Client: Which surface of the target, a late competence development ComFB family protein from Cyanobacteriota, does my nanobody cover?

The target sequence is: MSFINKPVPHYLNAMEQLAIEEIEQQLEKLPKNIAQSINKHEAIAYTLNRLPPLYATTLEGYSWQQQRARETLKDLISKAASWGIKAAQRKRKACSYGSATTF

The starting binder is: QVQLQESGGGLVQAGGSLRLSCAASGSVTNVLFNGWYRQAPGKQRELVAAISSGGGTKYANSVKGRFTISRDNAANTVYLQMNSLKPEDTAVYYCNVLLRNELGLTVLYWGQGTQVTVSS

Computed backbone of the complex, before any changes:
């Protein structure tokens, strides 16, 4: 391979960090045994699917969109994270069956 | 969890030079970009310089030829060499890092900022 640089992805979703931050804050408020039983990847996926994507193609676009989202989308992100955590709890209780196709 | 600490800011006369440093600690893996931003009073924070994981750089037009961004990957430290400083460069300078965390998600971390003041 003549090209060995690690290229930056062509576009990145600035909502990802906001979702995980909110999920982590909400998990801290749960009993430790419940919080530890939740698959964060599943909670994040459920949460992101309820949020508008904030794709950017430059570092400055990414940071600008994220700042705006922190100012204007706080309640939406909070509600989506709450749903995502609950969905991941229900999925985990059923998840021991059929997990062979998990990425 | 990544912490960024800027250093090297201060007072300098126009035409002078400063070198800012941004030391990263914590789980610093899969870095995509390091950047330097600045914010003057009453203005929005603006990109000054960025360096990609592949070494490509970008500069604001107002600093091209005067500022140089560089990175020491072994030390997890990013530098901004600022030459031929002008009063218009007066601002709080922030470093940041955009990386993919262990969950595969993109995360942007910011430093607390260091003041640069250029007197005429």
């Amino acid at each position: 391979m003549s090209f060995i640089n690690k290229p930056v992805p062509h576009y990145l979703n600035a909502m990802e960090q906001l979702a995980i931050e909110e999920i982590e804050q909400q998990l801290e408020k749960l009993p430790k045994n419940i919080a530890q039983s939740i698959n964060k990847h599943e909670a994040i996926a459920y949460t992101l699917n309820r949020l508008p994507p904030l794709y950017a193609t430059t570092l400055e676009g990414y940071s600008w969109q994220q700042q705006r989202a922190r100012e204007t989308l706080k309640d939406l992100i909070s509600k989506a994270a709450s749903w995502g955590i609950k969905a991941a709890q229900r999925k985990r209780k059923a998840c021991s069956y059929g997990s062979a196709t998990t990425f | 969890q990544v912490q960024l600490q800027e250093s090297g800011g201060g007072l300098v006369q126009a035409g002078g030079s400063l070198r800012l440093s941004c030391a990263a600690s914590g789980s610093v893996t899969n870095v995509l970009f390091n950047g330097w931003y600045r914010q003057a009073p009453g203005k929005q924070r603006e990109l000054v310089a960025a360096i990609s994981s592949g070494g490509g750089t970008k500069y604001a037009n107002s600093v091209k030829g005067r500022f140089t961004i560089s990175r020491d990957n072994a030390a997890n430290t990013v530098y901004l060499q600022m030459n031929s400083l002008k009063p218009e460069d007066t601002a709080v300078y922030y470093c940041n890092v955009l990386l993919r965390n262990e969950l595969g998600l993109t995360v942007l971390y910011w430093g607390q900022g260091t003041q640069v003041t250029v007197s005429s």

Consultant: It covers a patch of neighboring helices and a loop near the N-terminus, where hydrophobic side chains lie among polar ones. Every structure and binding effect we discuss is computed, not measured. Residues are numbered sequentially along each chain, not by an antibody scheme.

Client: What happens to affinity when the first round introduces G54H into the binder?

Consultant: Predicted affinity holds steady. Glycine in CDR2 grazes target Asn5, and histidine also brushes Lys6, Pro7 and Val8. Such light contact seems to add little, so the starting design stays.

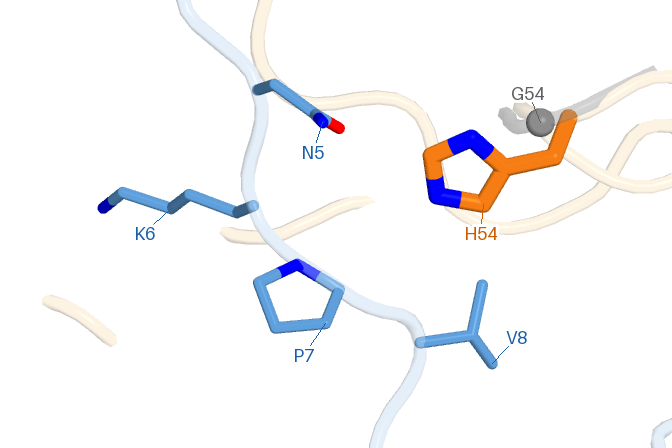
G54H near target Asn5, Lys6, Pro7 and Val8, with the old side chain gray, the new one orange and target residues blue. Dashes in these pictures mark polar contacts in a single prediction; the discussion ignores those that don't recur across predictions.

Client: Does F33N favor or disfavor binding?

Consultant: It is predicted to do neither. Phenylalanine in CDR1 rests against target Val8 and Leu59, whereas asparagine hardly reaches Leu59. The binder shifts: its Lys58 loses a salt bridge to target Glu60, while its Tyr37 gains a hydrogen bond there. Such exchanges may cancel out, and the replacement is not kept.

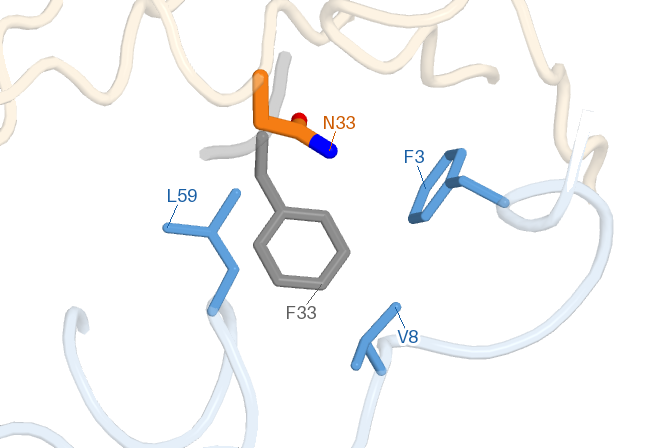
F33N with target Phe3, Val8 and Leu59.

Client: Does S53R make the binder less effective?

Consultant: No, it is modeled as about equally effective. Serine in CDR2 skims target Val8, and arginine lies against target Lys6. Pairing like charges may offset the added contact. Serine stays.

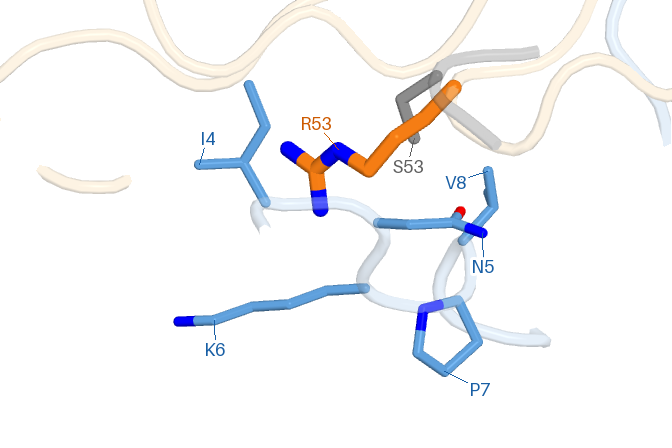
S53R beside the target loop from Ile4 to Val8.

Client: Is V107N a gain, a loss or neutral for binding?

Consultant: Neutral, by prediction, so valine remains. Either side chain at this CDR3 position lies against target Gln17. Elsewhere, binder Thr106 gains a hydrogen bond to target Tyr62 while binder Leu103 leaves target Ile20, apparently an even trade.

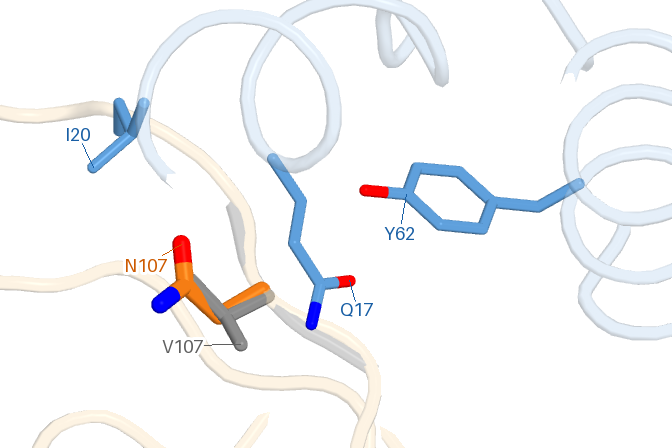
V107N with target Gln17, Ile20 and Tyr62.

Client: What happens to affinity with L103P+T106S?

Consultant: Predicted affinity falls, and the pair is dropped. In CDR3, Leu103 covers target Ile20, Lys40 and His41, while the backbone of Thr106 hydrogen-bonds to target Glu16 and Tyr62. The variant cannot be placed reliably. Proline may distort the loop, but this round cannot separate the replacements.

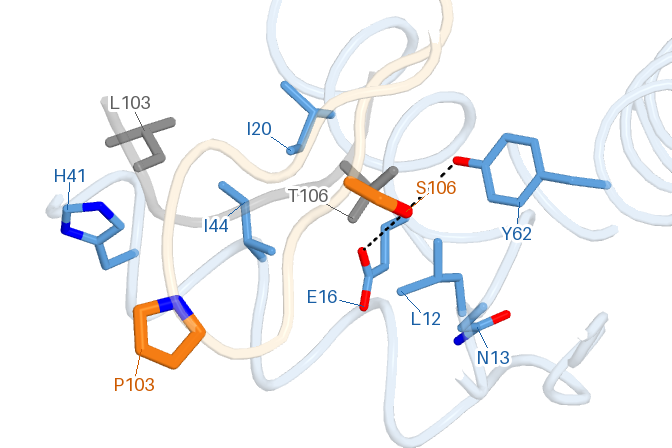
L103P+T106S with target Glu16, Ile20, His41 and Tyr62.

Client: Would you say F33W favors or disfavors binding?

Consultant: It strongly favors predicted binding and gives the best design so far. Tryptophan meets the same target residues as phenylalanine, Val8 and Leu59, and binder Thr106 gains hydrogen bonds to target Tyr62 and the Asn13 backbone. Since asparagine roughly matches phenylalanine here, hydrophobicity alone is a poor explanation. The broader indole may seat the binder in a way neither smaller residue can.

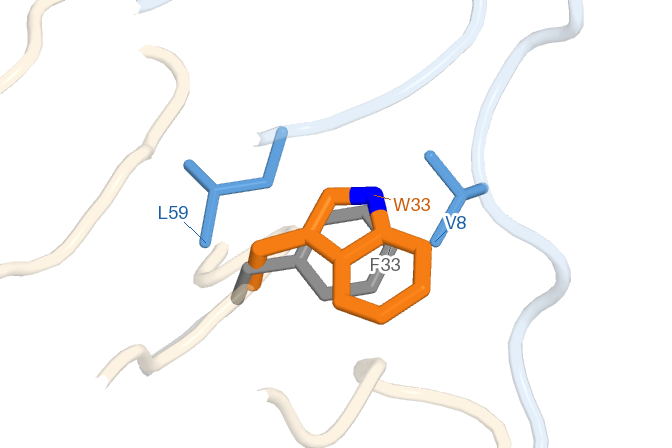
F33W with target Val8 and Leu59.

Client: With Trp33 carried forward, does L98I+L105Y make the binder less effective?

Consultant: Yes, far less effective in the prediction, so both CDR3 leucines stay. Leu98 sits against target Leu59 and Tyr62, and Leu105 against target Glu16, Ile20 and Ile44. No dependable arrangement emerges for the variant. Isoleucine's branching near the backbone or tyrosine's bulk could spoil the fit.

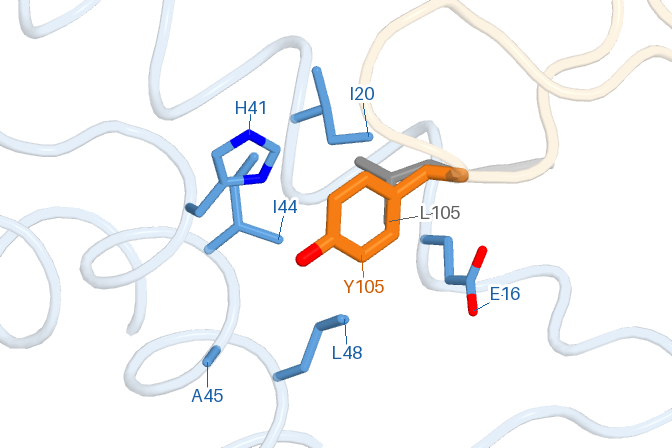
L105Y among target Glu16, Ile20, His41 and Ile44.

Client: How would you label R100H: gain, loss or neutral?

Consultant: Neutral for computed binding. Arginine in CDR3 only skirts target Pro9, Leu12 and Glu16. Histidine settles against Pro9, but binder Leu103 loses contact with target Ile20, perhaps canceling any benefit. It is not adopted.

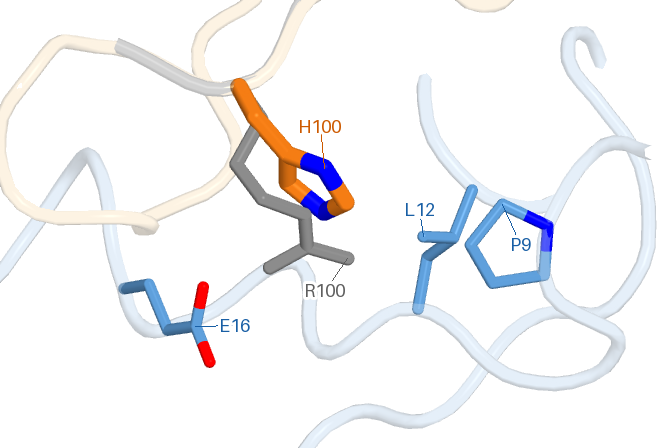
R100H with target Pro9, Leu12 and Glu16.

Client: How does affinity respond to L98I+L105F?

Consultant: It is predicted to fall sharply, and the pair is discarded. The leucines' contacts around target Leu59 and Ile20 again give way to an uncertain placement. Tyrosine's hydroxyl therefore seems not to be the whole problem. Both variants contain L98I, however, so the aromatic ring cannot be singled out.

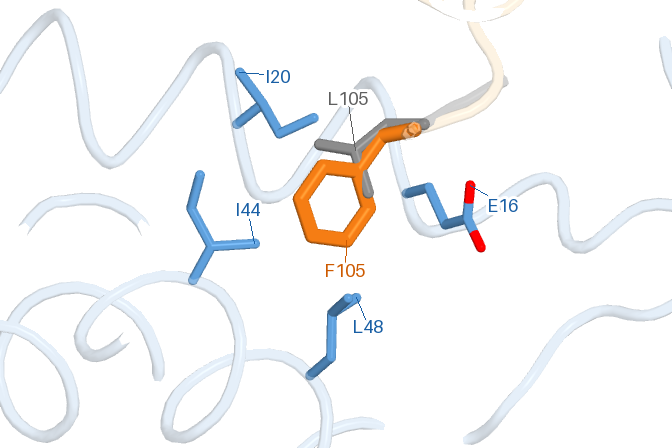
L105F among target Glu16, Ile20, Ile44 and Leu48.

Client: Is L103R favorable or unfavorable for binding?

Consultant: Strongly unfavorable, as modeled, so leucine stays. It rests on target Ile20, whereas arginine finds no lasting partner. The binder shifts, and its Leu105 loses target Glu16 and Ile44. A charged side chain probably suits this hydrophobic spot poorly and unsettles the neighboring part of CDR3.

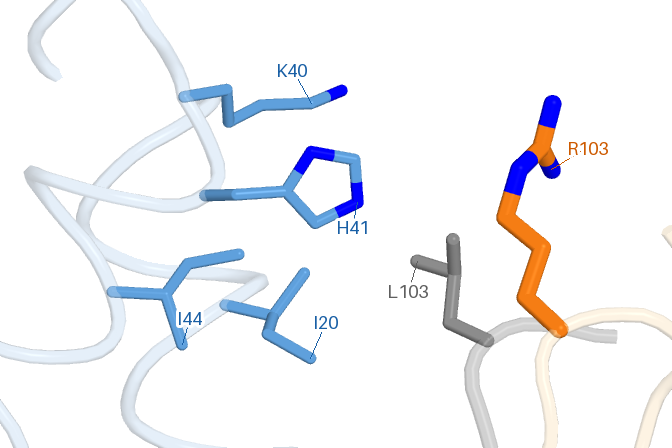
L103R with target Ile20, Lys40, His41 and Ile44.

Client: Does G35N leave the binder less effective?

Consultant: No, its predicted binding is about the same. Glycine in CDR1 scarcely reaches target Leu59, while asparagine presses against it. But binder Leu98 loses that same residue, and binder Thr106 gives up hydrogen bonds to target Asn13 and Tyr62. Filling the space seems only to redistribute contacts, and glycine remains.

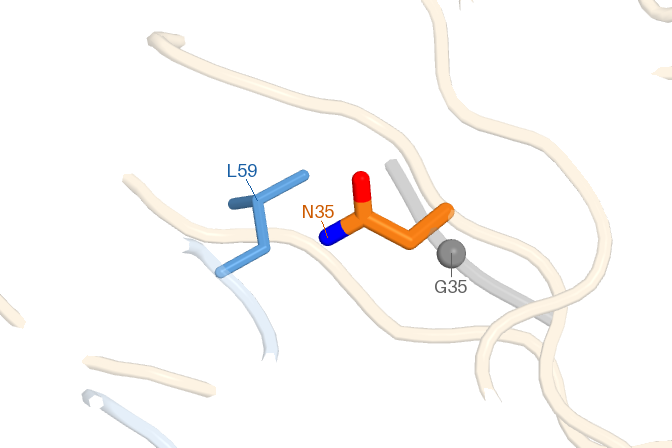
G35N beside target Leu59.

Client: Gain, loss or neutral for W33F+T106Q?

Consultant: A large predicted loss, so neither is kept. Binder Trp33 covers target Val8 and Leu59, and binder Thr106 hydrogen-bonds to target Asn13, Glu16 and Tyr62. The variant has no trustworthy placement. Undoing the helpful tryptophan could explain much of this, leaving the effect of the longer glutamine unknown.

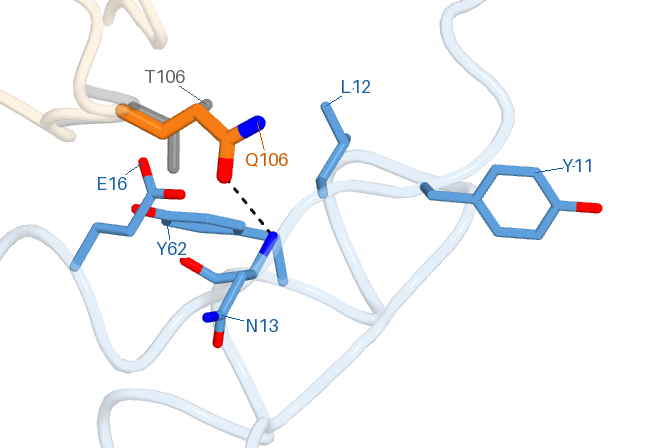
T106Q with target Leu12, Asn13, Glu16 and Tyr62.

Client: What happens to affinity with T106S alone?

Consultant: Predicted affinity rises, making this the best design so far. Serine keeps the hydrogen bonds to target Glu16, Tyr62 and the Asn13 backbone. Lacking threonine's methyl group, it gives up target Leu12, which binder Leu98 now contacts. The smaller residue may fit this polar site more easily. That also casts suspicion on proline in L103P+T106S, although that variant lacks Trp33.

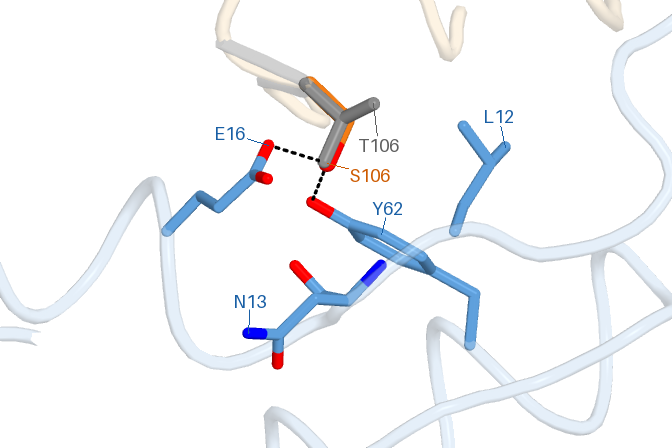
T106S with target Leu12, Asn13, Glu16 and Tyr62.

Client: Building on Trp33 and Ser106, does L32I+R100Y favor or disfavor binding?

Consultant: It favors binding in the prediction, and both replacements join the best design so far. Ile32 in CDR1 keeps leucine's contacts with target Pro9 and Leu12 and adds Ile4. Binder Tyr100 lies against target Ile4 and Leu12, where arginine offers only glancing contact nearby. Binder Val28 and Asn30 also form backbone hydrogen bonds with target Ser2. The pair may give the target's N-terminus a hydrophobic ledge, but neither replacement can take the credit alone.

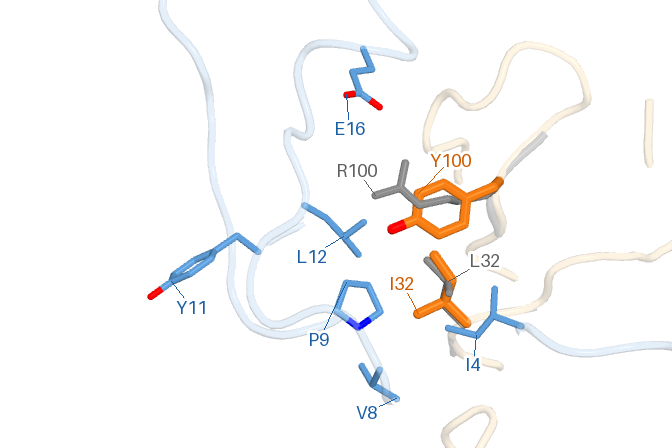
L32I+R100Y with target Ile4, Val8, Pro9 and Leu12.

Client: Does N34T+S53Y render that binder less effective?

Consultant: Yes, it is expected to bind far less well, and the pair is set aside. Thr34 in CDR1 firms up a faint contact with target Phe3, and binder Tyr53 adds target Val8 to serine's partners, Phe3 and Ile4. However, binder Val31 loses target Met1, and binder Ile32 loses target Ile4 and Pro9. Either replacement may push the N-terminal segment out of place.

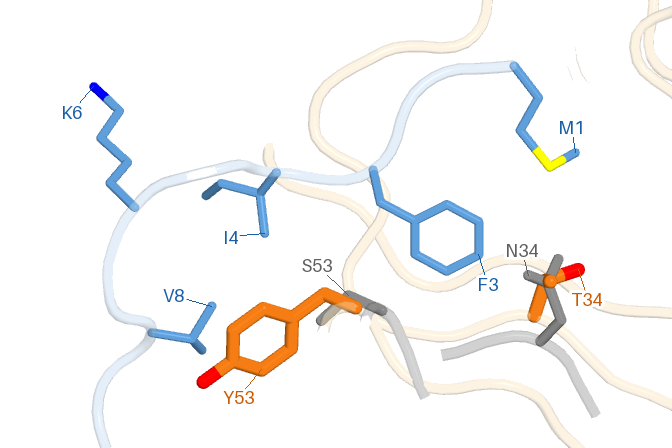
N34T+S53Y with target Met1, Phe3, Ile4 and Val8.

Client: Which label fits S53V: gain, loss or neutral?

Consultant: Neutral, as computed, and serine stays. Valine trades target Phe3 and Ile4 for Val8, and binder Tyr100 gains target Pro9. The backbone bonds from binder Val28 and Asn30 to target Ser2 disappear without evident cost, suggesting they are not essential.

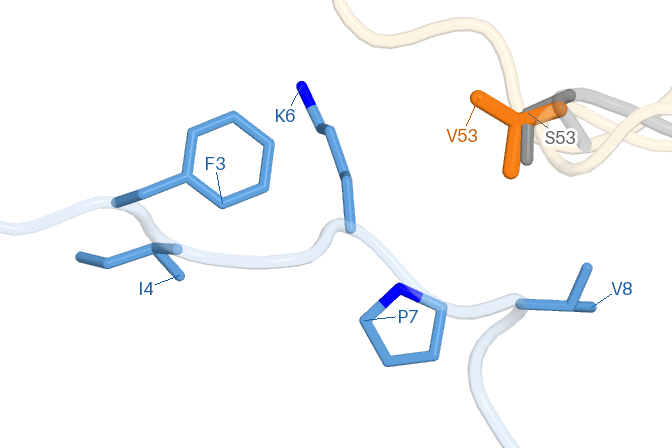
S53V with target Phe3, Ile4 and Val8.

Client: What does L105R do to affinity?

Consultant: Modeled affinity falls steeply, so leucine is retained. Arginine keeps target Ile20 but loses Glu16 and Ile44, and binder Leu103 comes away from target Ile20 and His41. Despite the nearby glutamate, no salt bridge appears. This site seems to prefer a compact hydrophobic side chain.

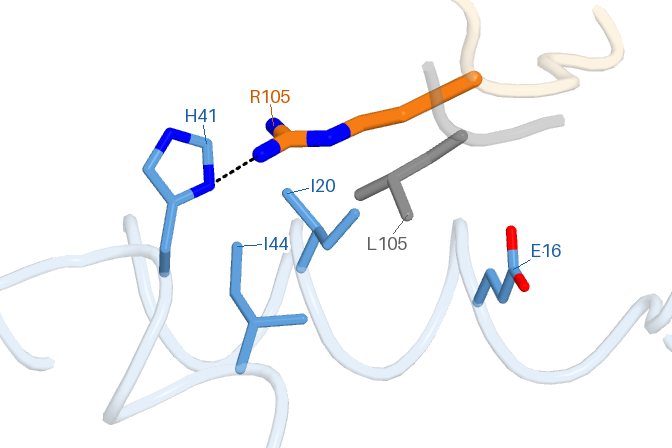
L105R among target Glu16, Ile20, His41 and Ile44.

Client: Does T29S work for or against binding?

Consultant: Neither, according to the prediction. Both residues at this CDR1 position merely brush target Ser2, so the methyl group probably has little to do. Threonine stays.

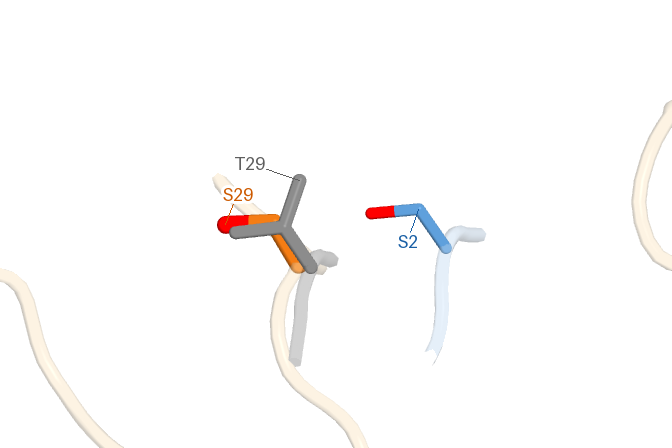
T29S beside target Ser2.

Client: Is the binder less effective with L98F?

Consultant: Yes, predicted binding is much weaker, and leucine stays. Phenylalanine reaches the same target residues, Leu12, Leu59 and Tyr62, but the surroundings change. Binder Ile32 slips from target Pro9 and Leu12 to Val8, and binder Val31 loses target Met1. The larger ring may crowd CDR1, outweighing a new hydrogen bond from binder Tyr37 to target Glu60.

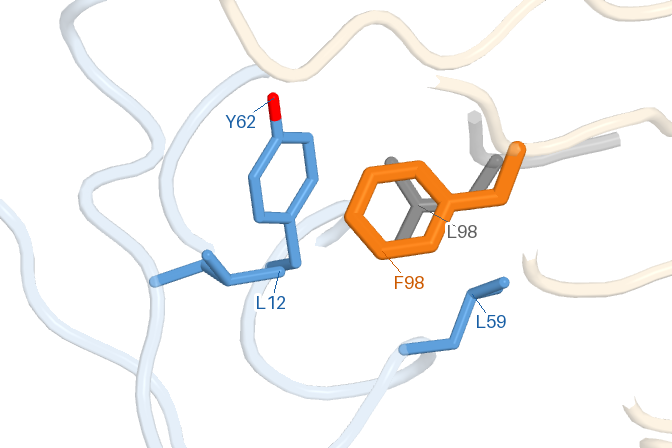
L98F with target Leu12, Leu59 and Tyr62.

Client: Which design is best overall?

Consultant: The one carrying L32I+F33W+R100Y+T106S. It is predicted to bind far better than the start, and its interface is modeled with confidence.

Its sequence is: QVQLQESGGGLVQAGGSLRLSCAASGSVTNVIWNGWYRQAPGKQRELVAAISSGGGTKYANSVKGRFTISRDNAANTVYLQMNSLKPEDTAVYYCNVLLYNELGLSVLYWGQGTQVTVSS

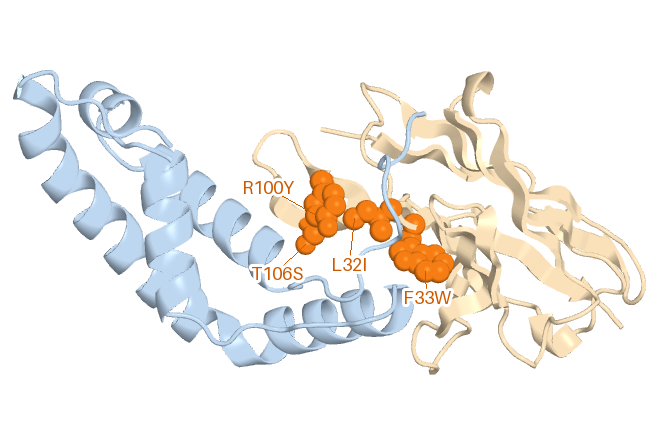
The whole final complex, with the target pale blue, the binder pale orange and side chains that differ from the start as orange spheres.

Client: So what does this target want from a binder?

Consultant: The predictions favor leucines in CDR3 against the target's hydrophobic patches: Leu98 on target Leu12, Leu59 and Tyr62, and Leu103 and Leu105 around target Ile20. At binder position 106 they favor a small hydroxyl side chain, serine over threonine, bonding to target Asn13, Glu16 and Tyr62. The clearest single gain is tryptophan at binder position 33, over target Val8 and Leu59. Binder Ile32 and Tyr100, taken together, extend the hydrophobic contact toward target Ile4.

They argue against arginine at binder positions 103 and 105 and phenylalanine at 98. Proline at 103, aromatics at 105, isoleucine at 98, glutamine at 106, threonine at 34 and tyrosine at 53 are suspect, but only from paired replacements. The single replacements at binder positions 29, 35, 53, 54 and 107 change little. Above all, the predictions favor new contacts that leave the existing fit of CDR1 and CDR3 intact.